# Side-chain replacements in a nanobody designed against a Rap1a/Tai family immunity protein

The starting design is a 123-residue nanobody (VHH) that rests its CDR2 and CDR3 loops against helices and loops of its target, a Rap1a/Tai family immunity protein from Gammaproteobacteria.

Target sequence: MKRINPYMLSIAMLLTFSFPSYADGNDLLDNCLAAEKFMDTQEMNNPFGIGVCFGMVQGVRNTMSILGKNKVVEACLPKNGITNGQATRIVVSYLKRNPAILHYDEVLLTMAAFGEAYPCK

Starting design: QVQLQESGGGLVQPGGSLRLSCAASGDTSSVVAMGWYRQAPGHQRELVAVKLKGGFPLYTESVKGRFTISRDNARKMVYLQMNSLKPEDTAVYYCNAQISEEIGGEWEAYTYWGQGTQVTVSS

Folding the sequences together gives this model.
């Protein structure tokens, strides 16, 4: 008899939390502020939002790295990568400094944050 | 304060090209996005293209692959290259700047518009 692999169930559950619905920079800021507070204090006031933030910054970074040869992506991320924690702090700082554009899509703003932090020459 | 001046509009045939220019003057150090909007008679003003500080351009669906936004930060210019123009692209095109400034410990948002330049695509 074949048994269901418990790691397959866990992996599927993690994948269902990796990609939030379309949201703007206000939603991204709320989630990533919760993630930053968790990193600083271990306080989990919004565990779902924390997970959404980490998934967003990891997913966007990985996609930009995969697609980075074509002129659409103008960021030169460090060769050894950055942590989700560092990525979260970069995004929070960018969003706090740029209230005029918070109504734009969260993926666009996450990419813009990394492009500002790591410009290509 | 930021002042914006568009140029480069005109009359072209379908399939033709135009390049719009927007010159920014004043204190541009706090500009966080620049873009182009358009308004046809009887319609609301709509986004055409925008480029965020540090980011990549975003286009409305109807112009993807035909229009290209670019910035020259040294010359304080933003451009819209419009190729394969269609009659439905006929509109007044406005340059737009979004400003974020820290004043008294708070981040404030401001929006500035140019006067507009007419683009007419007609046989």
């Amino acid at each position: 008899m074949k048994r269901i692999n418990p790691y397959m169930l866990s992996i599927a559950m993690l994948l269902t939390f990796s990609f939030p619905s379309y949201a703007d920079g206000n939603d991204l800021l709320d989630n990533c502020l919760a993630a930053e507070k968790f990193m600083d204090t271990q306080e989990m006031n919004n565990p779902f939002g924390i997970g959404v933030c980490f998934g967003m910054v990891q997913g966007v970074r990985n996609t930009m790295s995969i697609l980075g040869k074509n002129k659409v992506v103008e960021a030169c991320l460090p060769k050894n990568g950055i942590t989700n924690g560092q990525a979260t702090r970069i995004v929070v700082s960018y969003l706090k400094r740029n209230p005029a554009i918070l109504h734009y899509d969260e993926v666009l703003l996450t990419m813009a944050a990394f492009g500002e932090a790591y410009p290509c020459k | 304060q930021v002042q914006l001046q568009e140029s480069g509009g005109g009359l072209v045939q379908p399939g033709g090209s135009l390049r719009l220019s927007c010159a920014a003057s004043g204190d541009t150090s706090s500009v966080v996005a620049m873009g182009w909007y358009r308004q046809a008679p009887g319609h609301q003003r709509e986004l055409v293209a925008v480029k965020l500080k540090g980011g990549f351009p975003l286009y409305t669906e109807s112009v993807k692959g035909r229009f290209t936004i670019s910035r020259d930060n040294a010359r304080k210019m933003v451009y819209l290259q419009m190729n394969s123009l269609k009659p439905e692209d006929t509109a007044v095109y406005y340059c737009n700047a979004q400003i974020s400034e820290e004043i008294g410990g708070e981040w404030e948002a401001y929006t500035y518009w140019g006067q507009g330049t007419q683009v007419t695509v007609s046989s």

Residues are numbered sequentially along each chain, without an antibody numbering scheme. In the binder's CDR2, V50, L52, F56 and L58 cover a largely hydrophobic target patch comprising V72, I101, Y104, L108, M111 and A112. Binder K51 and K53 form salt bridges with target E74 and E116, respectively, while CDR3 lies along the target from K96 to I101. All structures and effects on binding are computed rather than measured. Each step modifies the best design so far, called the current lead, and is compared with it.

## Step 1: L58->V and S100->Y

Binder L58 rests on target L108, while binder S100 contacts target N98 and P99 and hydrogen-bonds to the A100 backbone. With L58->V and S100->Y, the design likely ranks far below the current lead as a binder. No reliable pose emerges. Tyrosine may be too bulky for the serine's site, but the two effects cannot be separated.

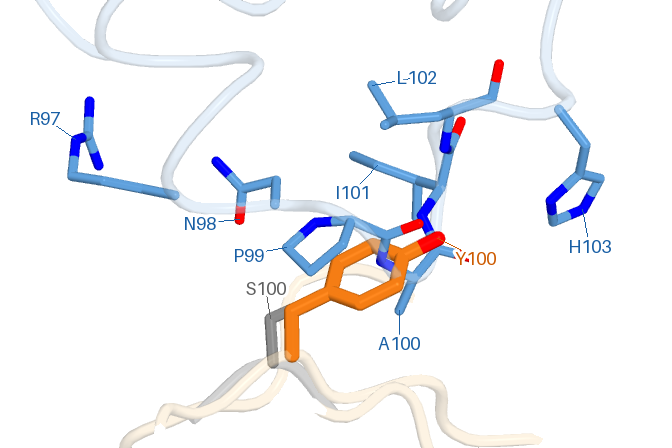
S100->Y, overlaid on the earlier pose near target N98, P99 and A100, with the old side chain gray, the new one orange and target residues blue. These views use one predicted model apiece and draw its polar contacts as dashes; the description keeps to bonds found in a majority of the models.

## Step 2: K53->R

Besides pairing with target E116, binder K53 makes a backbone hydrogen bond to Y94 and lies near the like-charged R97. Here K53->R keeps predicted binding steady, and the current lead stands. Arginine lies against E116 and preserves the salt bridge, suggesting that either cation serves.

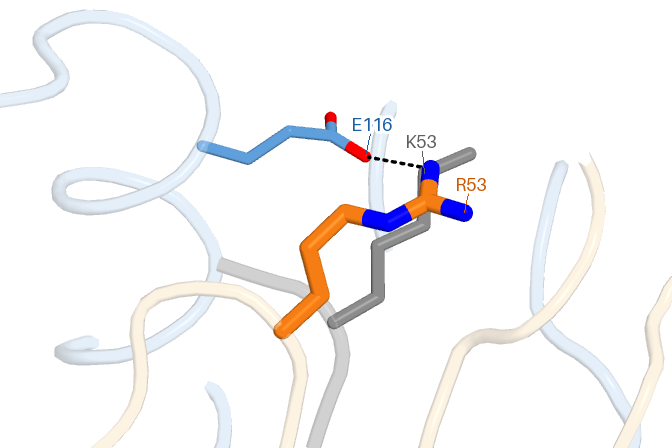
K53->R beside target E116.

## Step 3: F56->Y

Binder F56 sits against target V72, L108 and M111. The F56->Y variant is judged equivalent to the current lead in computed binding and is not adopted. Tyrosine contacts target V72, V73, M111 and A112 and hydrogen-bonds to the E74 backbone, a bond that may only repay the cost of removing water from its hydroxyl.

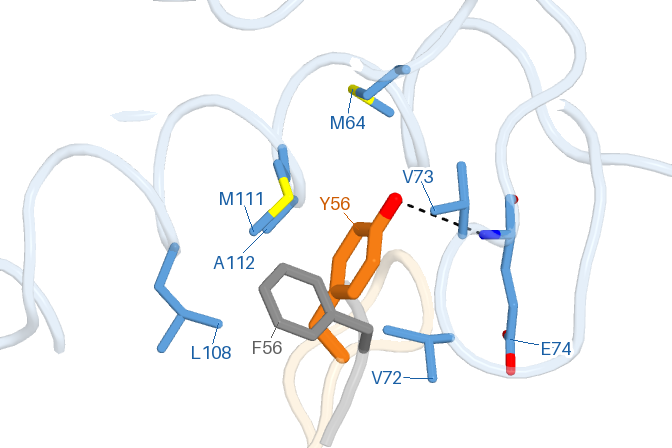
F56->Y among target V72, V73, E74, L108, M111 and A112.

## Step 4: W107->M

In CDR3, W107 covers target K96, R97 and P99. With W107->M, the binder is predicted to rank alongside the current lead, which is retained. Methionine still reaches R97 and P99, although the K96 contact and the salt bridge from binder K51 disappear. A flexible nonpolar chain apparently substitutes for the large ring.

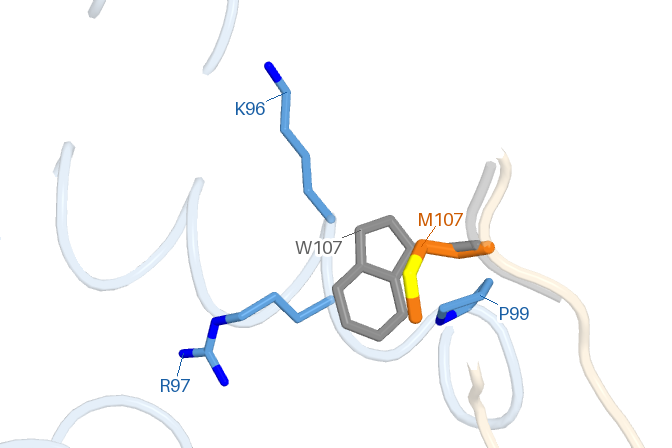
W107->M beside target K96, R97 and P99.

## Step 5: E108->P

Binder E108, also in CDR3, only grazes target P99. The replacement E108->P lowers predicted binding and is discarded. The variant cannot be placed with confidence, so contacts offer no explanation, though proline may distort the loop by restricting its backbone.

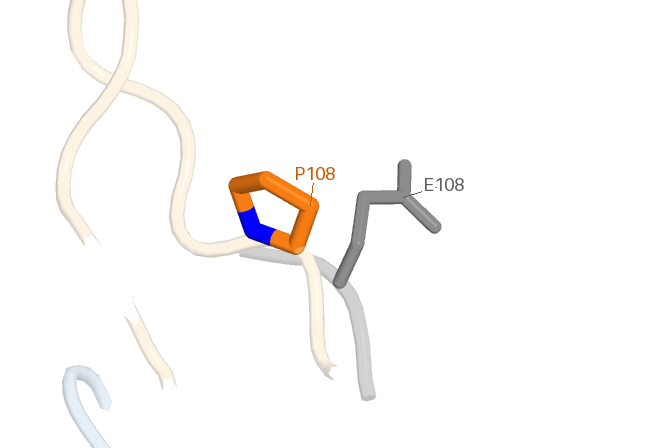
E108->P, with no target residue close enough to be drawn.

## Step 6: K53->Q and S100->K

These replacements affect the binder residues that bond to target E116 and the A100 backbone, respectively. Compared with the current lead, the variant carrying K53->Q and S100->K is predicted to bind worse and is set aside. Its pose is uncertain. Glutamine cannot form a salt bridge, and lysine may fit poorly where serine sat; either could be responsible.

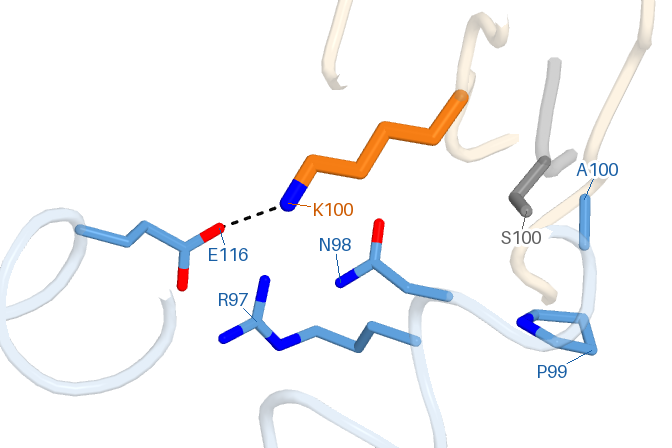
S100->K near target R97, N98, P99 and A100.

## Step 7: P57->T and I99->V

P57 in CDR2 has no stable target contact, and I99 in CDR3 merely brushes target A100. With P57->T and I99->V, predicted binding ranks far above that of the current lead, and both replacements are carried forward.

The new residues touch little: T57 skims target L108, and V99 still brushes A100. Elsewhere, binder Y37 gains a hydrogen bond to target H103, binder L47 meets Y104, and binder F56 reaches A112. The K51 salt bridge is lost, as are the contacts of binder V32 with N98 and binder L52 with A112. The pair may let the nanobody settle differently and engage its framework, but neither replacement can be credited alone.

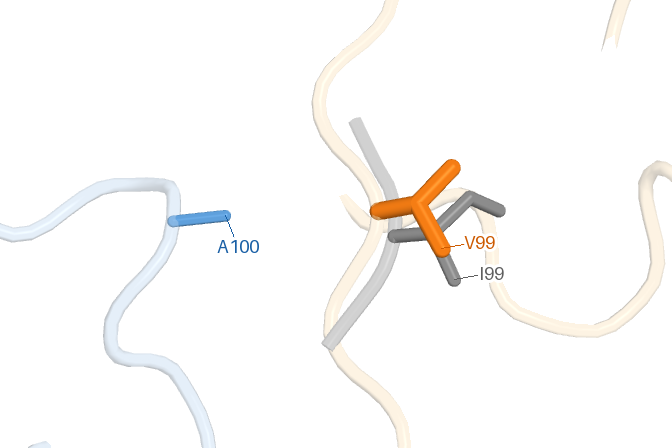
I99->V beside target A100.

## Step 8: F56->H

Binder F56 now lies against target E74, M111, A112 and G115. Here F56->H raises predicted binding, giving a new current lead. Histidine keeps the first three contacts and adds a hydrogen bond to the target's V73 backbone. A compact polar ring probably suits this border between nonpolar side chains and an accessible loop backbone.

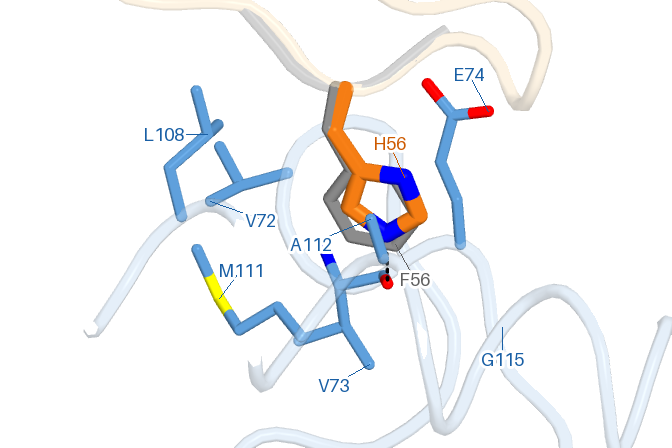
F56->H among target V73, E74, M111 and A112.

## Step 9: H56->Y

Binder H56 bonds to the target's V73 backbone while touching E74, M111 and A112. The H56->Y variant is judged worse in modelled binding, so histidine stays. Tyrosine preserves the packing but bonds to the E74 backbone instead, and binder L52 gains contact with target I101. Together with step 3, this suggests that ring size and bond geometry matter more than simply having a hydrogen bond.

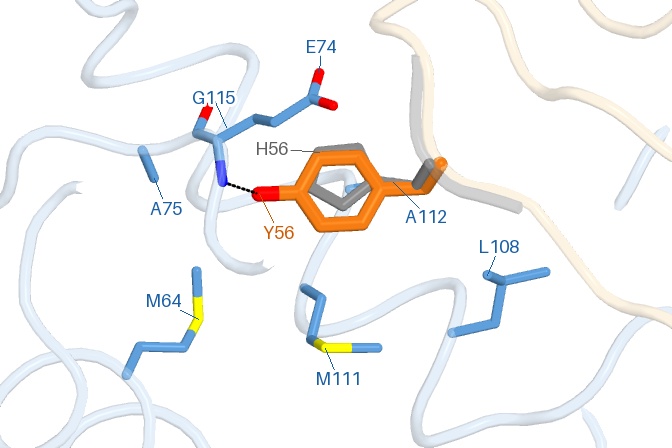
H56->Y among target E74, M111 and A112.

## Step 10: N96->L

At the base of CDR3, binder N96 makes only marginal contact with target Y104. With N96->L, the binder is expected to rank far below the current lead, and asparagine is kept. Leucine finds no lasting contact, binder Y37 loses a hydrogen bond to target Y104, and binder Q98 leaves target A100 and H103. The asparagine may therefore help position its neighbors.

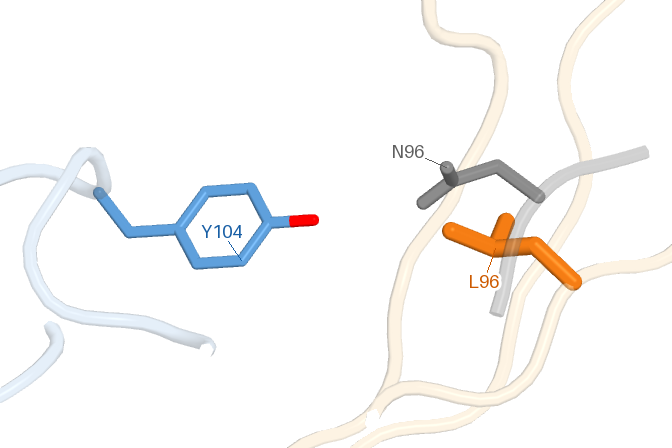
N96->L near target Y104.

## Step 11: G54->T

G54 in CDR2 lightly touches target E74. Here G54->T improves computed binding and enters the current lead. Threonine rests against target A112 and E116, plausibly filling space along the helix that glycine leaves empty.

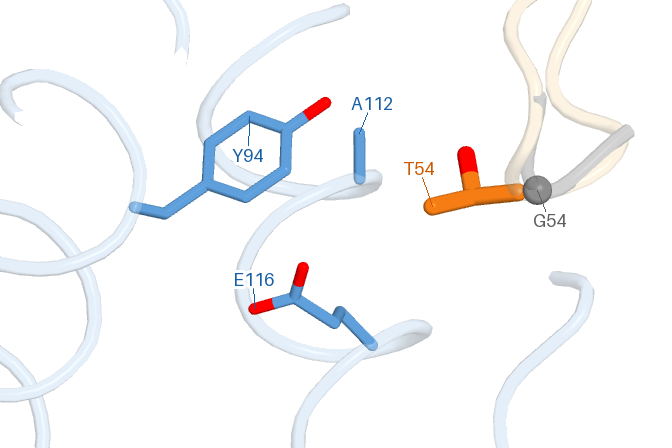
G54->T near target Y94, A112 and E116.

## Step 12: V50->W

Binder V50 sits against target Y104. Set against the current lead, the V50->W variant is predicted to bind far worse and is rejected. Tryptophan still contacts Y104, now joined by binder A33, but framework Y37 and L47 lose their hold on that tyrosine, and binder H56 parts from target A112. The large ring probably crowds a site that is already filled.

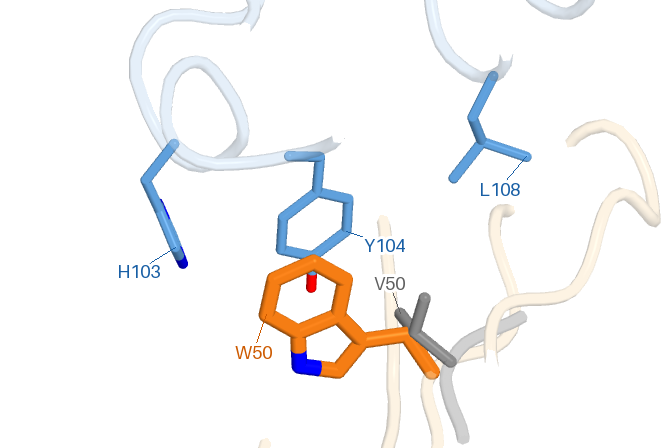
V50->W near target H103, Y104 and L108.

## Step 13: T54->V

Binder T54 contacts target A112 and E116. With T54->V, the design likely ranks below the current lead in modelled binding, so threonine remains. Valine touches the same residues, leaving the difference unexplained by contacts. Since the shapes are similar, threonine's hydroxyl may be a better neighbor for the charged E116 than a methyl group is.

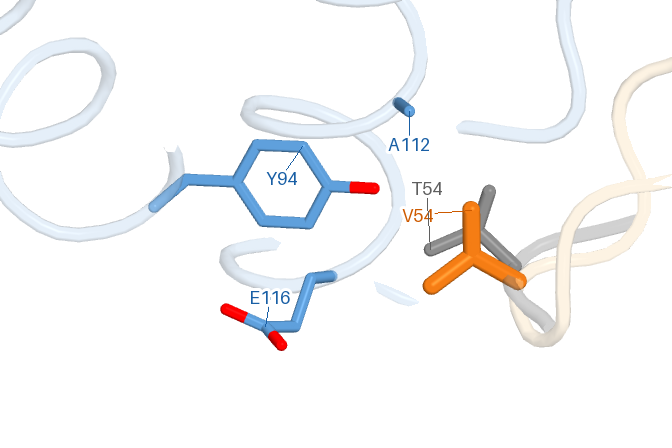
T54->V near target Y94, A112 and E116.

## Step 14: L58->G

Binder L58 still leans on target L108. Here L58->G leaves predicted binding about level, and the current lead is unchanged. Glycine scarcely reaches L108, while binder Q98 gains contact with target Y104. Either the leucine contributes little or the new contact offsets its removal.

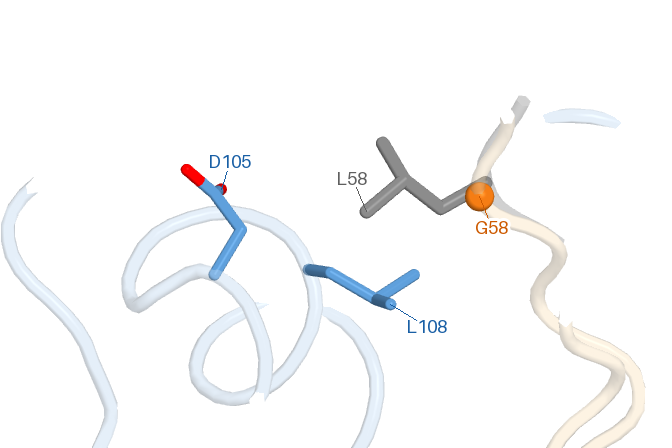
L58->G near target D105 and L108.

## Step 15: T54->K

In the current lead, T54 lies against target A112 and the acidic E116. The T54->K variant is judged far worse in computed binding and is dropped. Lysine touches E116 without forming a salt bridge and loses A112, while binder H56 loses its V73 hydrogen bond and E74 contact. The long side chain seems to disturb the fit of the surrounding loop.

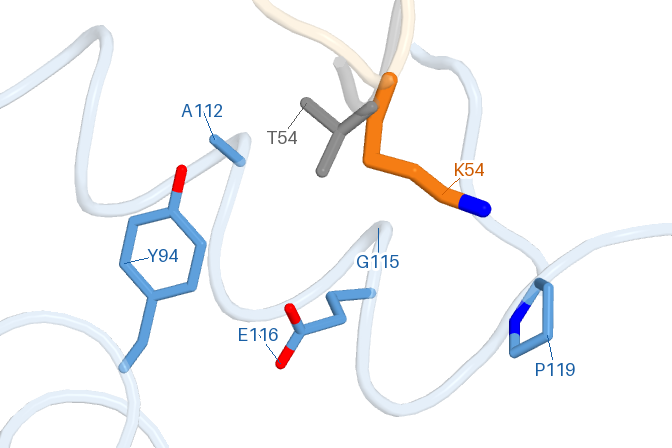
T54->K near target Y94, A112, G115 and E116.

## The design with G54->T, F56->H, P57->T and I99->V

The best design overall emerges from step 11. It has a confidently modelled interface and is predicted to bind far better than the starting design.

Final design: QVQLQESGGGLVQPGGSLRLSCAASGDTSSVVAMGWYRQAPGHQRELVAVKLKTGHTLYTESVKGRFTISRDNARKMVYLQMNSLKPEDTAVYYCNAQVSEEIGGEWEAYTYWGQGTQVTVSS

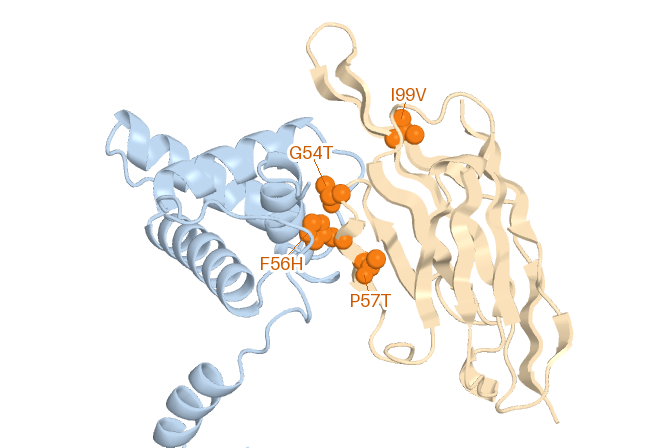
The final complex, with the target pale blue, the binder pale orange and side chains that differ from the start shown as orange spheres.

The predictions favor a binder that surrounds target Y104 with moderately sized aliphatic residues (L47, V50 and L52) and offers hydrogen bonds from Y37 to target H103 and Y104. In CDR2 they favor a small, hydroxyl-bearing threonine at 54, facing target A112 and E116, and a histidine at 56 that reaches the V73 backbone. Binder T57 and V99 are favored as a pair, despite their slight contacts. In CDR3, Q98, S100, W107 and A109 follow the target between K96 and H103.

There is some latitude at binder positions 53, 58 and 107, where arginine, glycine and methionine, respectively, appear tolerated. The predictions disfavor bulk at 50, valine or lysine at 54, tyrosine in place of H56, leucine at 96 and proline at 108. A small residue at 100 also seems prudent, although larger ones are tested only alongside a second replacement.